Lecture notes: a minibinder on the strand face of a CBM-cenC domain

The target in these notes is a CBM-cenC domain-containing protein from Hymenobacter, and the sequence used may be one domain of it. Domains of this family are best known for binding carbohydrates. The structures and the binding outcomes described here were all computed; none was measured in a laboratory.

Target sequence: MKPLSLFAAVAFVTTLGSCSKDSSANLPEGTVTYNNFENVQGWGGANEPSVTTERAHSGKYSVITKPELDFGYTYVNTLGQMTGGKPKKITVSGWAWVPDKDANAALVVDIKHSPANGSQVFYGLLEMGRNVKKFGDWQEVNKTFDLPDSIASGNLCKVYMWRGSSPRPVYLDDVSIKIEK

The binder is a minibinder of 67 residues, with a helix at each end and three strands between them. The strands do most of the work at the interface.

Starting design: MTEVEKKIKEVMDMIKKHEENGDEITQLFFERNKDGNPVFIIRTKDGESEAFELTEEEKEELKKILQ

Folding the sequences together gives this model.
């Protein structure tokens, strides 16, 4: 019998340098953007006050809202830069850590007429504290919004975290935005 | 129909839709968003919520209707 299995270990060594836990590999079809807050604006969160290391679902960083900080990191882009064609639906999702039933925060979808014209086109929200299945643990939340027929490629889309009136901190990580036509 | 009347109809139609579907509305309230604009929020028992960004005029008109 030949001990040829020992030479197969060489192939194992050549694959150890791969990042096997790249979270982007599992993104839903139609995902426009994904943010795990590890590279916010080209930095791992150092310049954004809502980015924290206190807890994370993936990596080292997440986004927090708390009584002293009403708003989290904002994604901003025109609809035309996010997708080709006219979107009919937008789905936002993320992982939320909500400490208890009295805590909350929302993911806001805010669509304005344009960068220069703040007239409203669409407004919607996903309340994390009302949609997690368990408190004190990371839970995936998502919501699909039906966009109005008046949507246009020049519209400015903002997606951000909003505390509202929550008396306790809430954390958000691994945000994705999906467009359907 | 004025822009105010259109927005009010949009809100009232959403309330009616939930009532017709048998969804229990548990809260109706106003908040202020990042731009400082009023937001009207409808919460249902199942954890769903609807939100409408309003002008100050639209907020005041909606308050009159909901009294």
């Amino acid at each position: 019998m030949k001990p040829l299995s020992l030479f197969a270990a060489v192939a194992f060594v050549t694959t150890l340098g791969s990042c096997s836990k790249d979270s982007s590999a599992n993104l839903p079809e139609g995902t426009v953007t994904y943010n795990n807050f590890e590279n916010v604006q080209g930095w791992g969160g150092a310049n954004e006050p809502s980015v924290t290391t206190e807890r994370a679902h993936s990596g080292k960083y997440s986004v927090i809202t708390k009584p002293e900080l009403d708003f989290g990191y904002t994604y901003v882009n025109t609809l035309g830069q996010m997708t080709g064609g006219k979107p009919k639906k937008i789905t936002v999702s993320g992982w939320a850590w909500v400490p208890d039933k009295d805590a909350n925060a929302a993911l806001v979808v805010d669509i304005k007429h344009s960068p220069a014209n703040g007239s409203q086109v669409f407004y919607g929200l996903l309340e994390m504290g009302r949609n997690v299945k368990k408190f004190g643990d990371w839970q995936e939340v998502n919501k699909t919004f039906d966009l109005p027929d008046s949507i246009a490629s020049g519209n400015l889309c903002k997606v951000y975290m909003w505390r509202g009136s929550s008396p306790r901190p809430v954390y958000l990580d691994d945000v994705s935005i999906k467009i359907e036509k | 129909m004025t822009e105010v009347e259109k927005k009010i109809k949009e809100v009232m139609d959403m309330i009616k839709k939930h009532e017709e579907n048998g969804d229990e509305i548990t809260q109706l309230f106003f908040e202020r968003n990042k731009d400082g604009n009023p937001v009207f929020i409808i919460r249902t028992k199942d954890g769903e919520s609807e939100a409408f960004e309003l002008t100050e005029e639209e907020k005041e008109e909606l308050k009159k209707i909901l009294q």

The site on the target is mostly strand surface. Its aromatic and greasy part is made by the target's F71, Y123, L125, Y160 and W162. Around this lie charged residues of both signs: D110 and E127 are acidic, while K112, R130, K143 and K158 are basic. The loop residues N104, Q120, G164 and S165 complete the site. In the starting model, the binder's I41 and A51 sat against the greasy part, R43 paired with the target's E127, and E48 and E53 faced lysines. In each round below, one or two substitutions were made on the best design so far, called the reference, and the result was compared with it.

The first round made the substitution K7R in the binder's first helix. K7 sat at the margin of the interface, with only slight contact to the target's Q120. The effect of K7R on binding was predicted to be neutral, and the reference stayed as it was. R7 touched Q120 just as lightly. Both side chains are long and positively charged, so little change would be expected at such a marginal position.

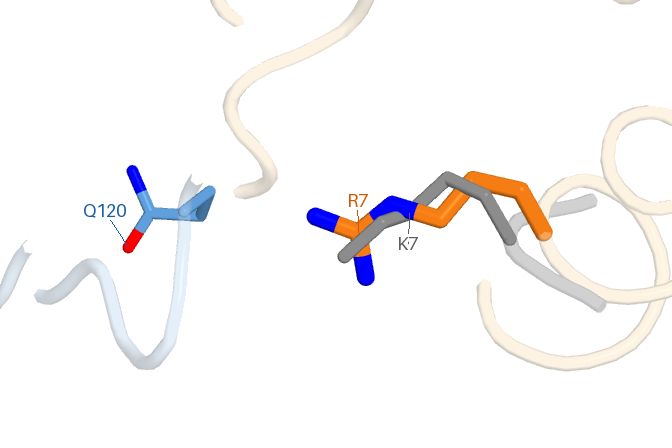
Close-up of K7R near the target's Q120, with the old side chain in gray, the new one in orange and the target's residue in blue. Dashes in these pictures mark polar contacts in a single prediction; the discussion ignores those that don't recur across predictions.

The second round turned to the first strand, with N33L. N33 is a small polar residue, and it rested against the target's Y123. Versus the reference, N33L was predicted to bind far worse, so N33 was kept. The model gave no reliable placement for the variant, and so no new contacts can be read from it. One possible reason is size, since leucine is bulkier than asparagine and branched.

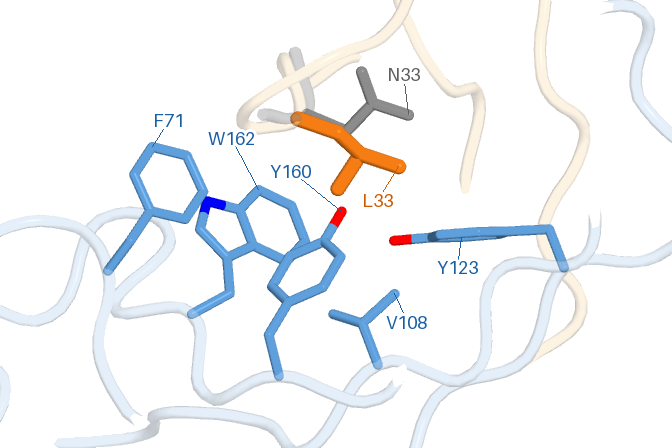
Close-up of N33L, with the target's F71, V108, Y123, Y160 and W162.

Next came E53N, in the third strand. E53 formed a salt bridge with the target's K112 and lay against Y123, though it also sat close to D110, which has the same charge. The interface with the target after E53N was plausibly less stable, according to the prediction, and the substitution was dropped. N53 still met Y123 and gained a hydrogen bond to Q120. Asparagine carries no charge, however, so the salt bridge with K112 was gone, and that loss probably outweighed the gain.

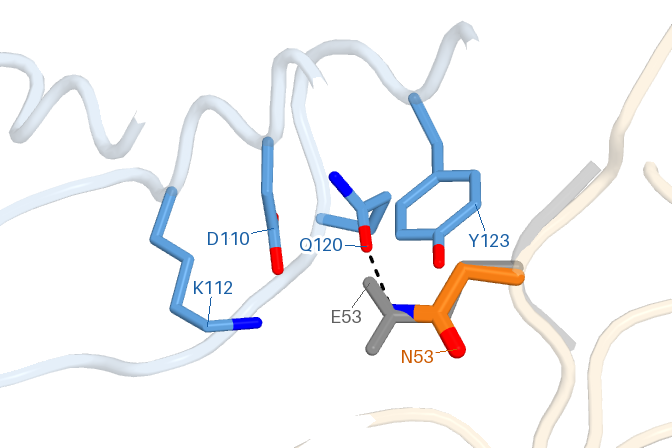
Close-up of E53N, with the target's D110, K112, Q120 and Y123.

The fourth round made two substitutions together, V39N in the second strand and S49F in the third. V39 lay against the target's Y123. S49 made a hydrogen bond to E127 and touched it closely, while its backbone bonded to K143. The V39N, S49F variant was set against the reference, and its predicted binding to the target was found to be far inferior. Neither change was kept. No dependable pose came out of the model. The pair put a polar side chain where a greasy one had been and a large aromatic one where a small polar one had been; either could have done the harm, and the round cannot separate them.

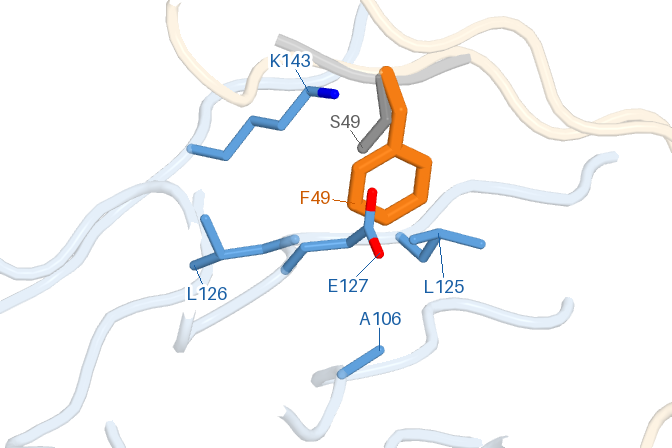
Close-up of S49F laid onto the earlier design's pose, with the target's A106, L125, L126, E127 and K143.

Another pair followed: E31K in the first strand and R43N in the second. E31 rested on the target's W162. R43 formed a salt bridge with E127 and also lay along R130, despite the like charge. The effect of E31K and R43N on binding was predicted to be strongly negative, and the reference was unchanged. Again the variant had no pose that could be trusted. R43N removed the positive charge that had paired with E127, which may explain part of the loss, but E31K changed at the same time and its share is unknown.

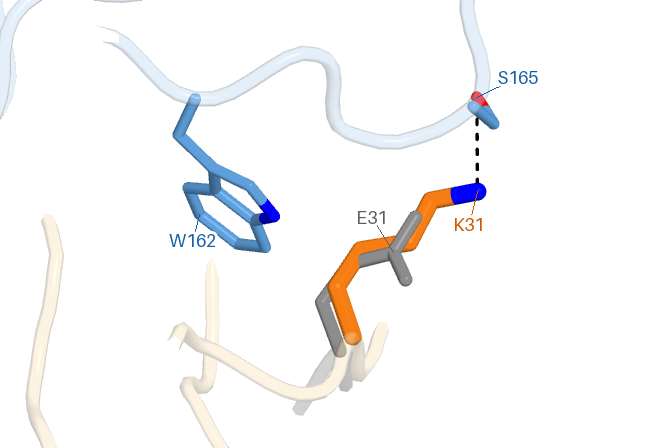
Close-up of E31K, with the target's W162 and S165.

The sixth round made E48D, in the third strand. This kept the negative charge but shortened the side chain. E48 had formed a salt bridge with the target's K143. Versus the reference, E48D was predicted to bind better, and D48 was carried forward into a new reference. In the new model D48 rested against K143, but the salt bridge was no longer listed. The contacts therefore do not explain the gain.

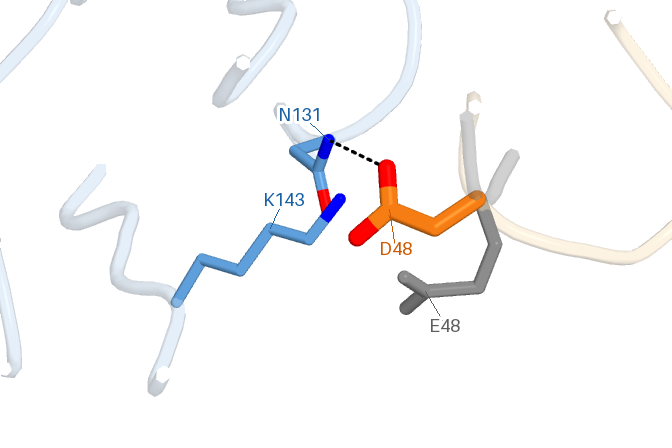
Close-up of E48D, with the target's N131 and K143.

E31 came up again in the seventh round, this time alone, as E31L. In the current reference E31 lay against the target's W162 and G164, and it made hydrogen bonds to S165, both to its side chain and to its backbone. The interface with the target after E31L was plausibly as stable as before, by the same kind of prediction, and E31 stayed. L31 kept its contact with W162 and G164 but lost the hydrogen bonds to S165. Nearby, the binder's N33 now reached W162, while the backbone of R32 let go of it. Leucine is greasy and suits a tryptophan, which may have offset the lost polar contacts.

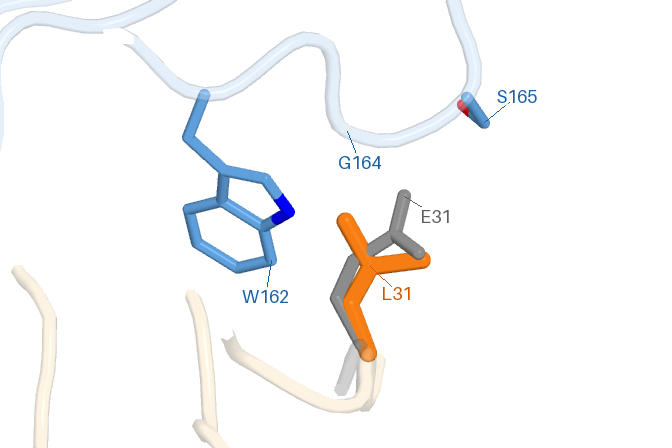
Close-up of E31L, with the target's W162, G164 and S165.

The eighth round returned to position 33 with N33G, which removed the side chain almost entirely. In the reference, N33 made only light contact with the target's F71, Y123, Y160 and W162. The N33G variant was set against the reference, and its binding to the target was found, in the prediction, to be superior. G33 became part of the reference. G33 grazed only F71 and W162, and some neighbors lost contacts too: the binder's D35 gave up its salt bridges with K112 and K158, and the backbone of R32 its bond to W162. On paper this looks like a loss, so the listed contacts do not account for the result.

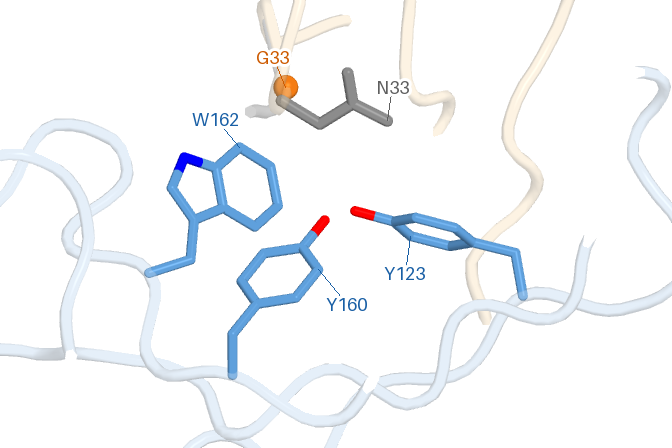
Close-up of N33G, with the target's Y123, Y160 and W162.

Round nine paired E31N with R43H. E31 was still on the target's W162 with a hydrogen bond to S165, and R43 still held its salt bridge with E127 while lying along R130. The effect of E31N and R43H on binding was predicted to be strongly negative, and both substitutions were dropped. This time there was a pose to examine. N31 kept both of the contacts E31 had made. H43 still touched E127 and R130, but with a hydrogen bond to E127 in place of the salt bridge, and the binder's E53 moved off Q120. The weaker charge of histidine is a likely contributor, though the two changes were not tested apart.

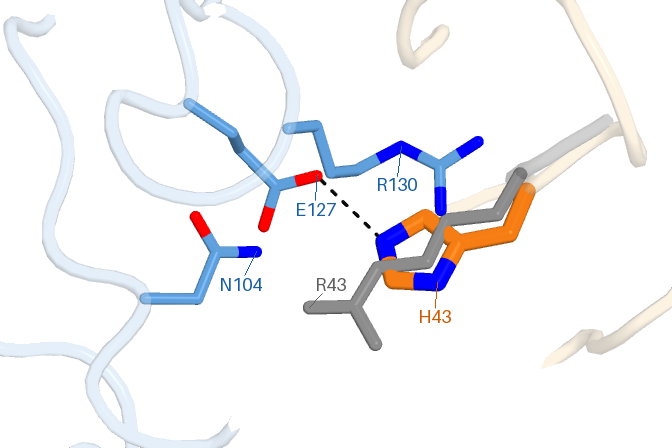
Close-up of R43H, with the target's N104, E127 and R130.

The tenth round tried D48L, at the position changed earlier from glutamate. D48 rested against the target's K143. Versus the reference, D48L was predicted to bind equally well, and D48 was retained. L48 left K143 and made only slight contact with R130, and the backbone of the binder's G47 lost its hydrogen bond to R130. Since an uncharged side chain did as well here, a negative charge at this position does not appear essential.

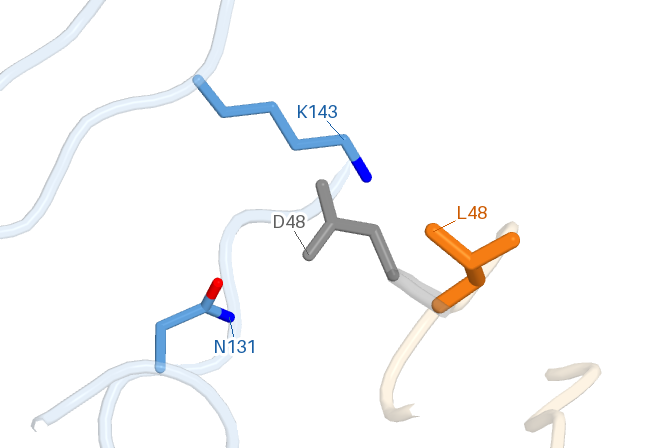
Close-up of D48L, with the target's N131 and K143.

Round eleven made A51L, in the middle of the third strand. A51 is small and sat against the target's Y123 and L125. The interface with the target after A51L was plausibly far less stable, as modelled, and A51 stayed. No believable placement was obtained. The surroundings are greasy, so polarity is an unlikely cause; the extra bulk of leucine probably did not fit.

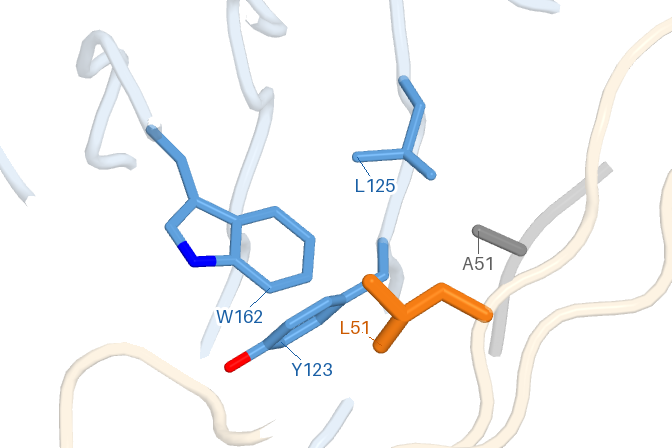
Close-up of A51L, with the target's Y123, L125 and W162.

In round twelve the substitution was G33Y, which put a large aromatic residue where glycine lightly touched the target's F71 and W162. The G33Y variant was set against the reference, and its predicted binding to the target was found to be far inferior. G33 was kept. Y33 did lie against F71 and W162, and E31 gained a hydrogen bond to the backbone of S165. But the binder's K34 lost its contacts with F71 and Y160, and I41 came away from W162. The bulky ring probably displaced neighbors that were already well placed.

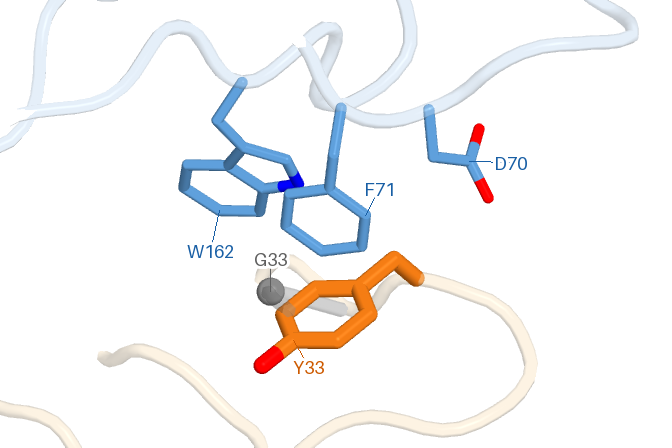
Close-up of G33Y, with the old binder laid onto the new pose and the target's D70, F71 and W162.

Round thirteen combined N37S and I41H, both in the second strand. N37 only brushed the target's K112, whereas I41 was set against L125 and W162. The effect of N37S and I41H on binding was predicted to be strongly negative, and neither was carried forward. The model could not place the variant with confidence. Histidine is more polar than isoleucine and would suit a greasy patch less well, so I41H is the likelier cause, but the pair leaves this unproven.

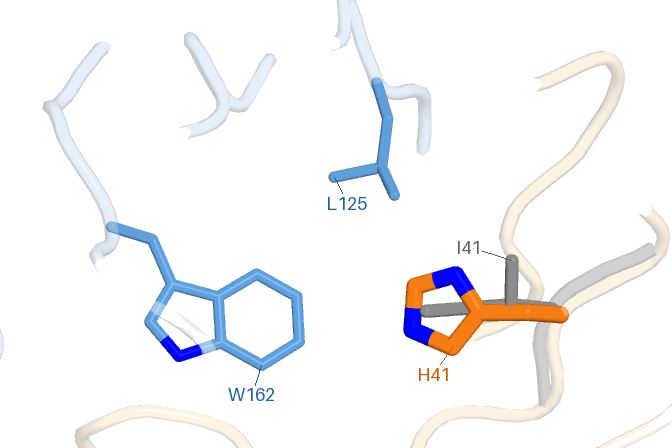
Close-up of I41H laid onto the earlier design's pose, with the target's L125 and W162.

The fourteenth round tested R43 by itself, with R43K. This is a mild change on paper, since the positive charge is kept. R43 still paired with the target's E127 and lay along R130. Versus the reference, R43K was predicted to bind far worse, and R43 remained. There was no trustworthy pose to inspect. Charge alone, then, seems not to be enough here; arginine's larger, flatter charged group may matter.

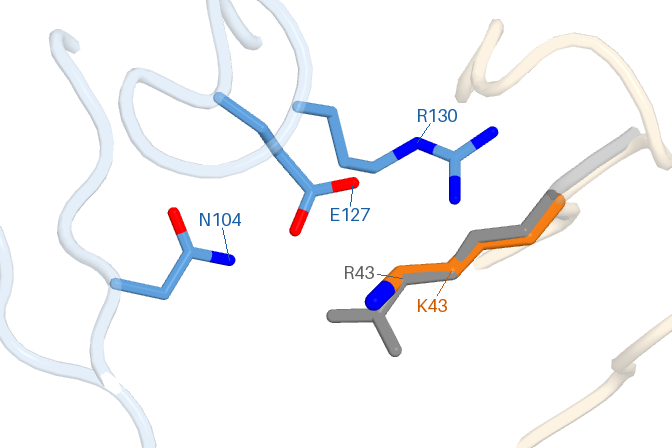
Close-up of R43K laid onto the earlier design's pose, with the target's N104, E127 and R130.

Round fifteen made F52S in the third strand. F52 had only a faint contact with the target's Y123. The interface with the target after F52S was plausibly far less stable, according to the model, and F52 was kept. No reliable pose was produced. So little contact with the target cannot explain so large a loss. Perhaps F52 matters more to the binder's own packing, which a small polar serine would weaken.

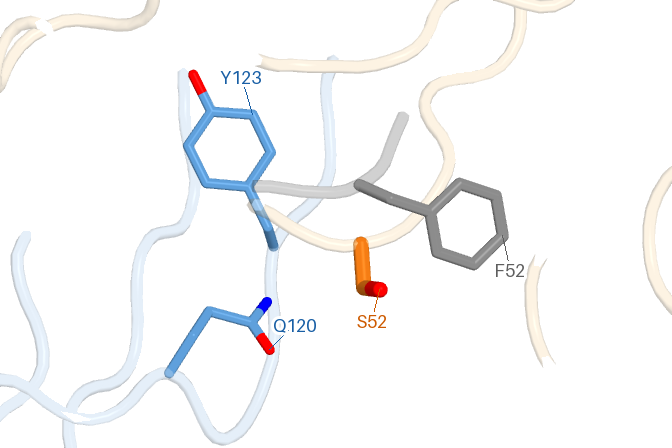
Close-up of F52S laid onto the earlier design's pose, with the target's Q120 and Y123.

Round sixteen paired K34M in the first strand with T44L in the second. K34 lay against the target's F71 and Y160 and made a hydrogen bond to T74. T44 touched R130 through a hydrogen bond from its backbone. The K34M, T44L variant was set against the reference, and its binding to the target was found, by prediction, to be superior. Both substitutions were carried forward. M34 kept F71 and Y160 but gave up the bond to T74, and L44 kept its backbone bond. Elsewhere, the backbone of G47 bonded to N131, and D48 now formed a salt bridge with K143. An uncharged, greasy methionine suits two aromatic rings, which may have helped, but the share of each substitution is unknown.

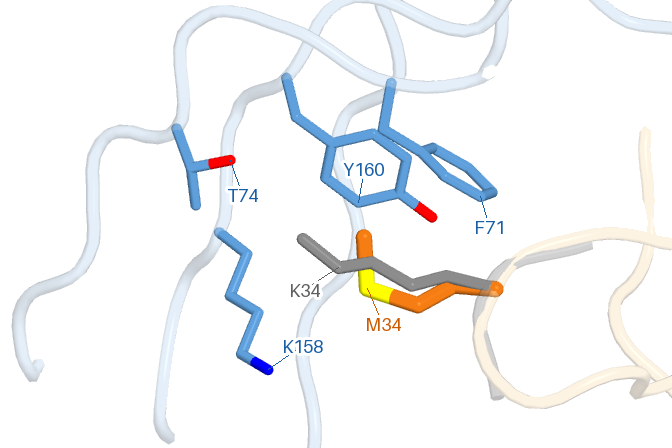
Close-up of K34M, with the target's F71, T74, K158 and Y160.

Round seventeen joined R43Y with S49E. R43 had the same contacts with the target's E127 and R130 as before, and S49 bonded to E127 through its side chain and to K143 through its backbone. The effect of R43Y and S49E on binding was predicted to be strongly negative, and the reference did not change. The variant had no dependable pose. R43Y removed a positive charge facing E127 and S49E added a negative one beside it, so both plausibly worked against that acidic residue.

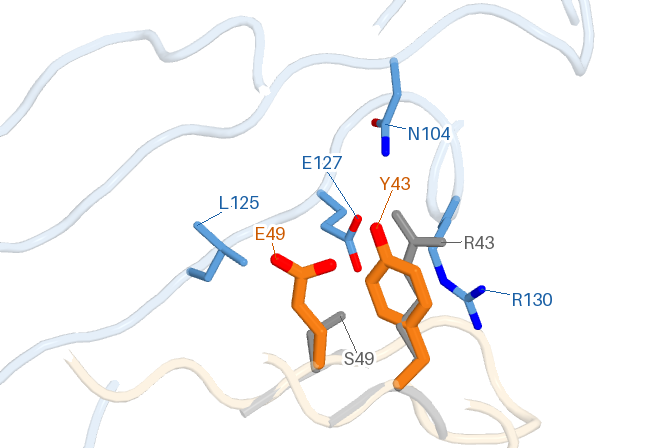
Close-up of S49E and R43Y laid onto the earlier design's pose, with the target's N104, L125, E127 and R130.

The eighteenth round made R32E in the first strand, a full reversal of charge. R32 had only slight contact with the target's W162. Versus the reference, R32E was predicted to bind equally well, and R32 was kept. E32 touched W162 just as lightly. A side chain so little engaged with the target probably has little influence on binding.

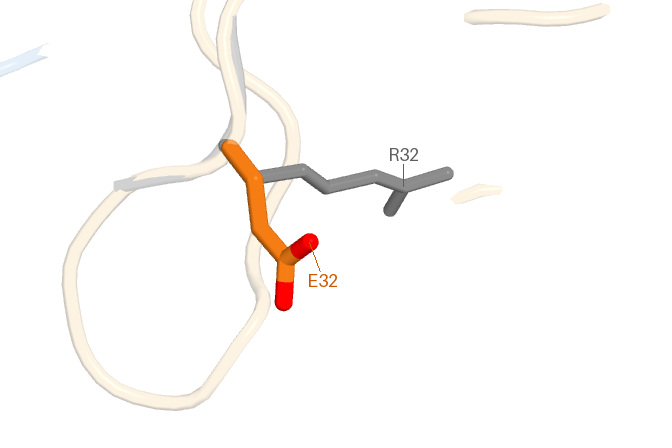
Close-up of R32E, where no target residue is close enough to be drawn.

That was the last round. The best design overall was therefore the reference from round sixteen, which carries E48D, N33G, K34M and T44L. It was predicted to bind far better than the starting design, and its modelled interface was a confident one.

Final design: MTEVEKKIKEVMDMIKKHEENGDEITQLFFERGMDGNPVFIIRLKDGDSEAFELTEEEKEELKKILQ

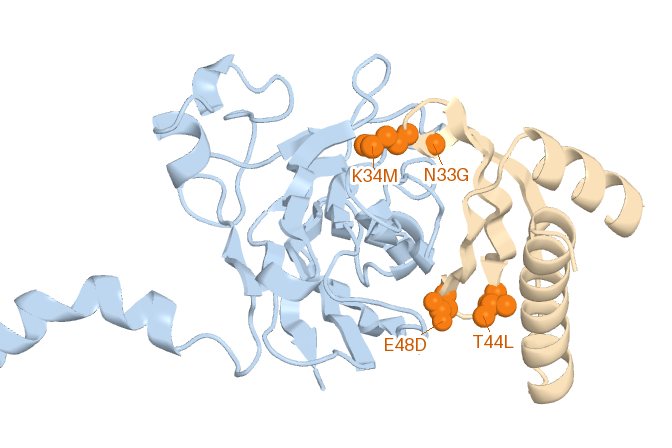
The whole final complex, with the target in pale blue, the binder in pale orange and the side chains that differ from the start as orange spheres.

What, then, does this target want from a binder? The predictions favor a greasy center. I41 against L125 and W162, and V39 against Y123 and W162, are best left greasy, although each was only tested alongside another change. A51 should stay small, since leucine there was predicted to do great harm. Position 33 favors glycine; asparagine was tolerated, but leucine and tyrosine were both costly. M34 suits F71 and Y160, with the caution that it arrived together with L44.

Around that center, charge has to be matched. Position 43 calls for arginine facing E127: even lysine, tested alone, was predicted to be much worse, and every other replacement failed in company with a second change. E53 should keep its negative charge for K112. S49, beside E127, is best left small and polar, though phenylalanine and glutamate there were tried only in pairs. F52 should stay as well, despite its faint contact with the target.

Other positions are more forgiving. Position 31 accepted leucine in place of glutamate, position 48 accepted aspartate or leucine, and K7 and R32 could change with little predicted effect. The things to avoid are bulk at positions 33 and 51, polar side chains in the greasy center, and the loss of R43. A longer list of contacts is also not a safe guide by itself, since N33G lost several and was still predicted to bind better.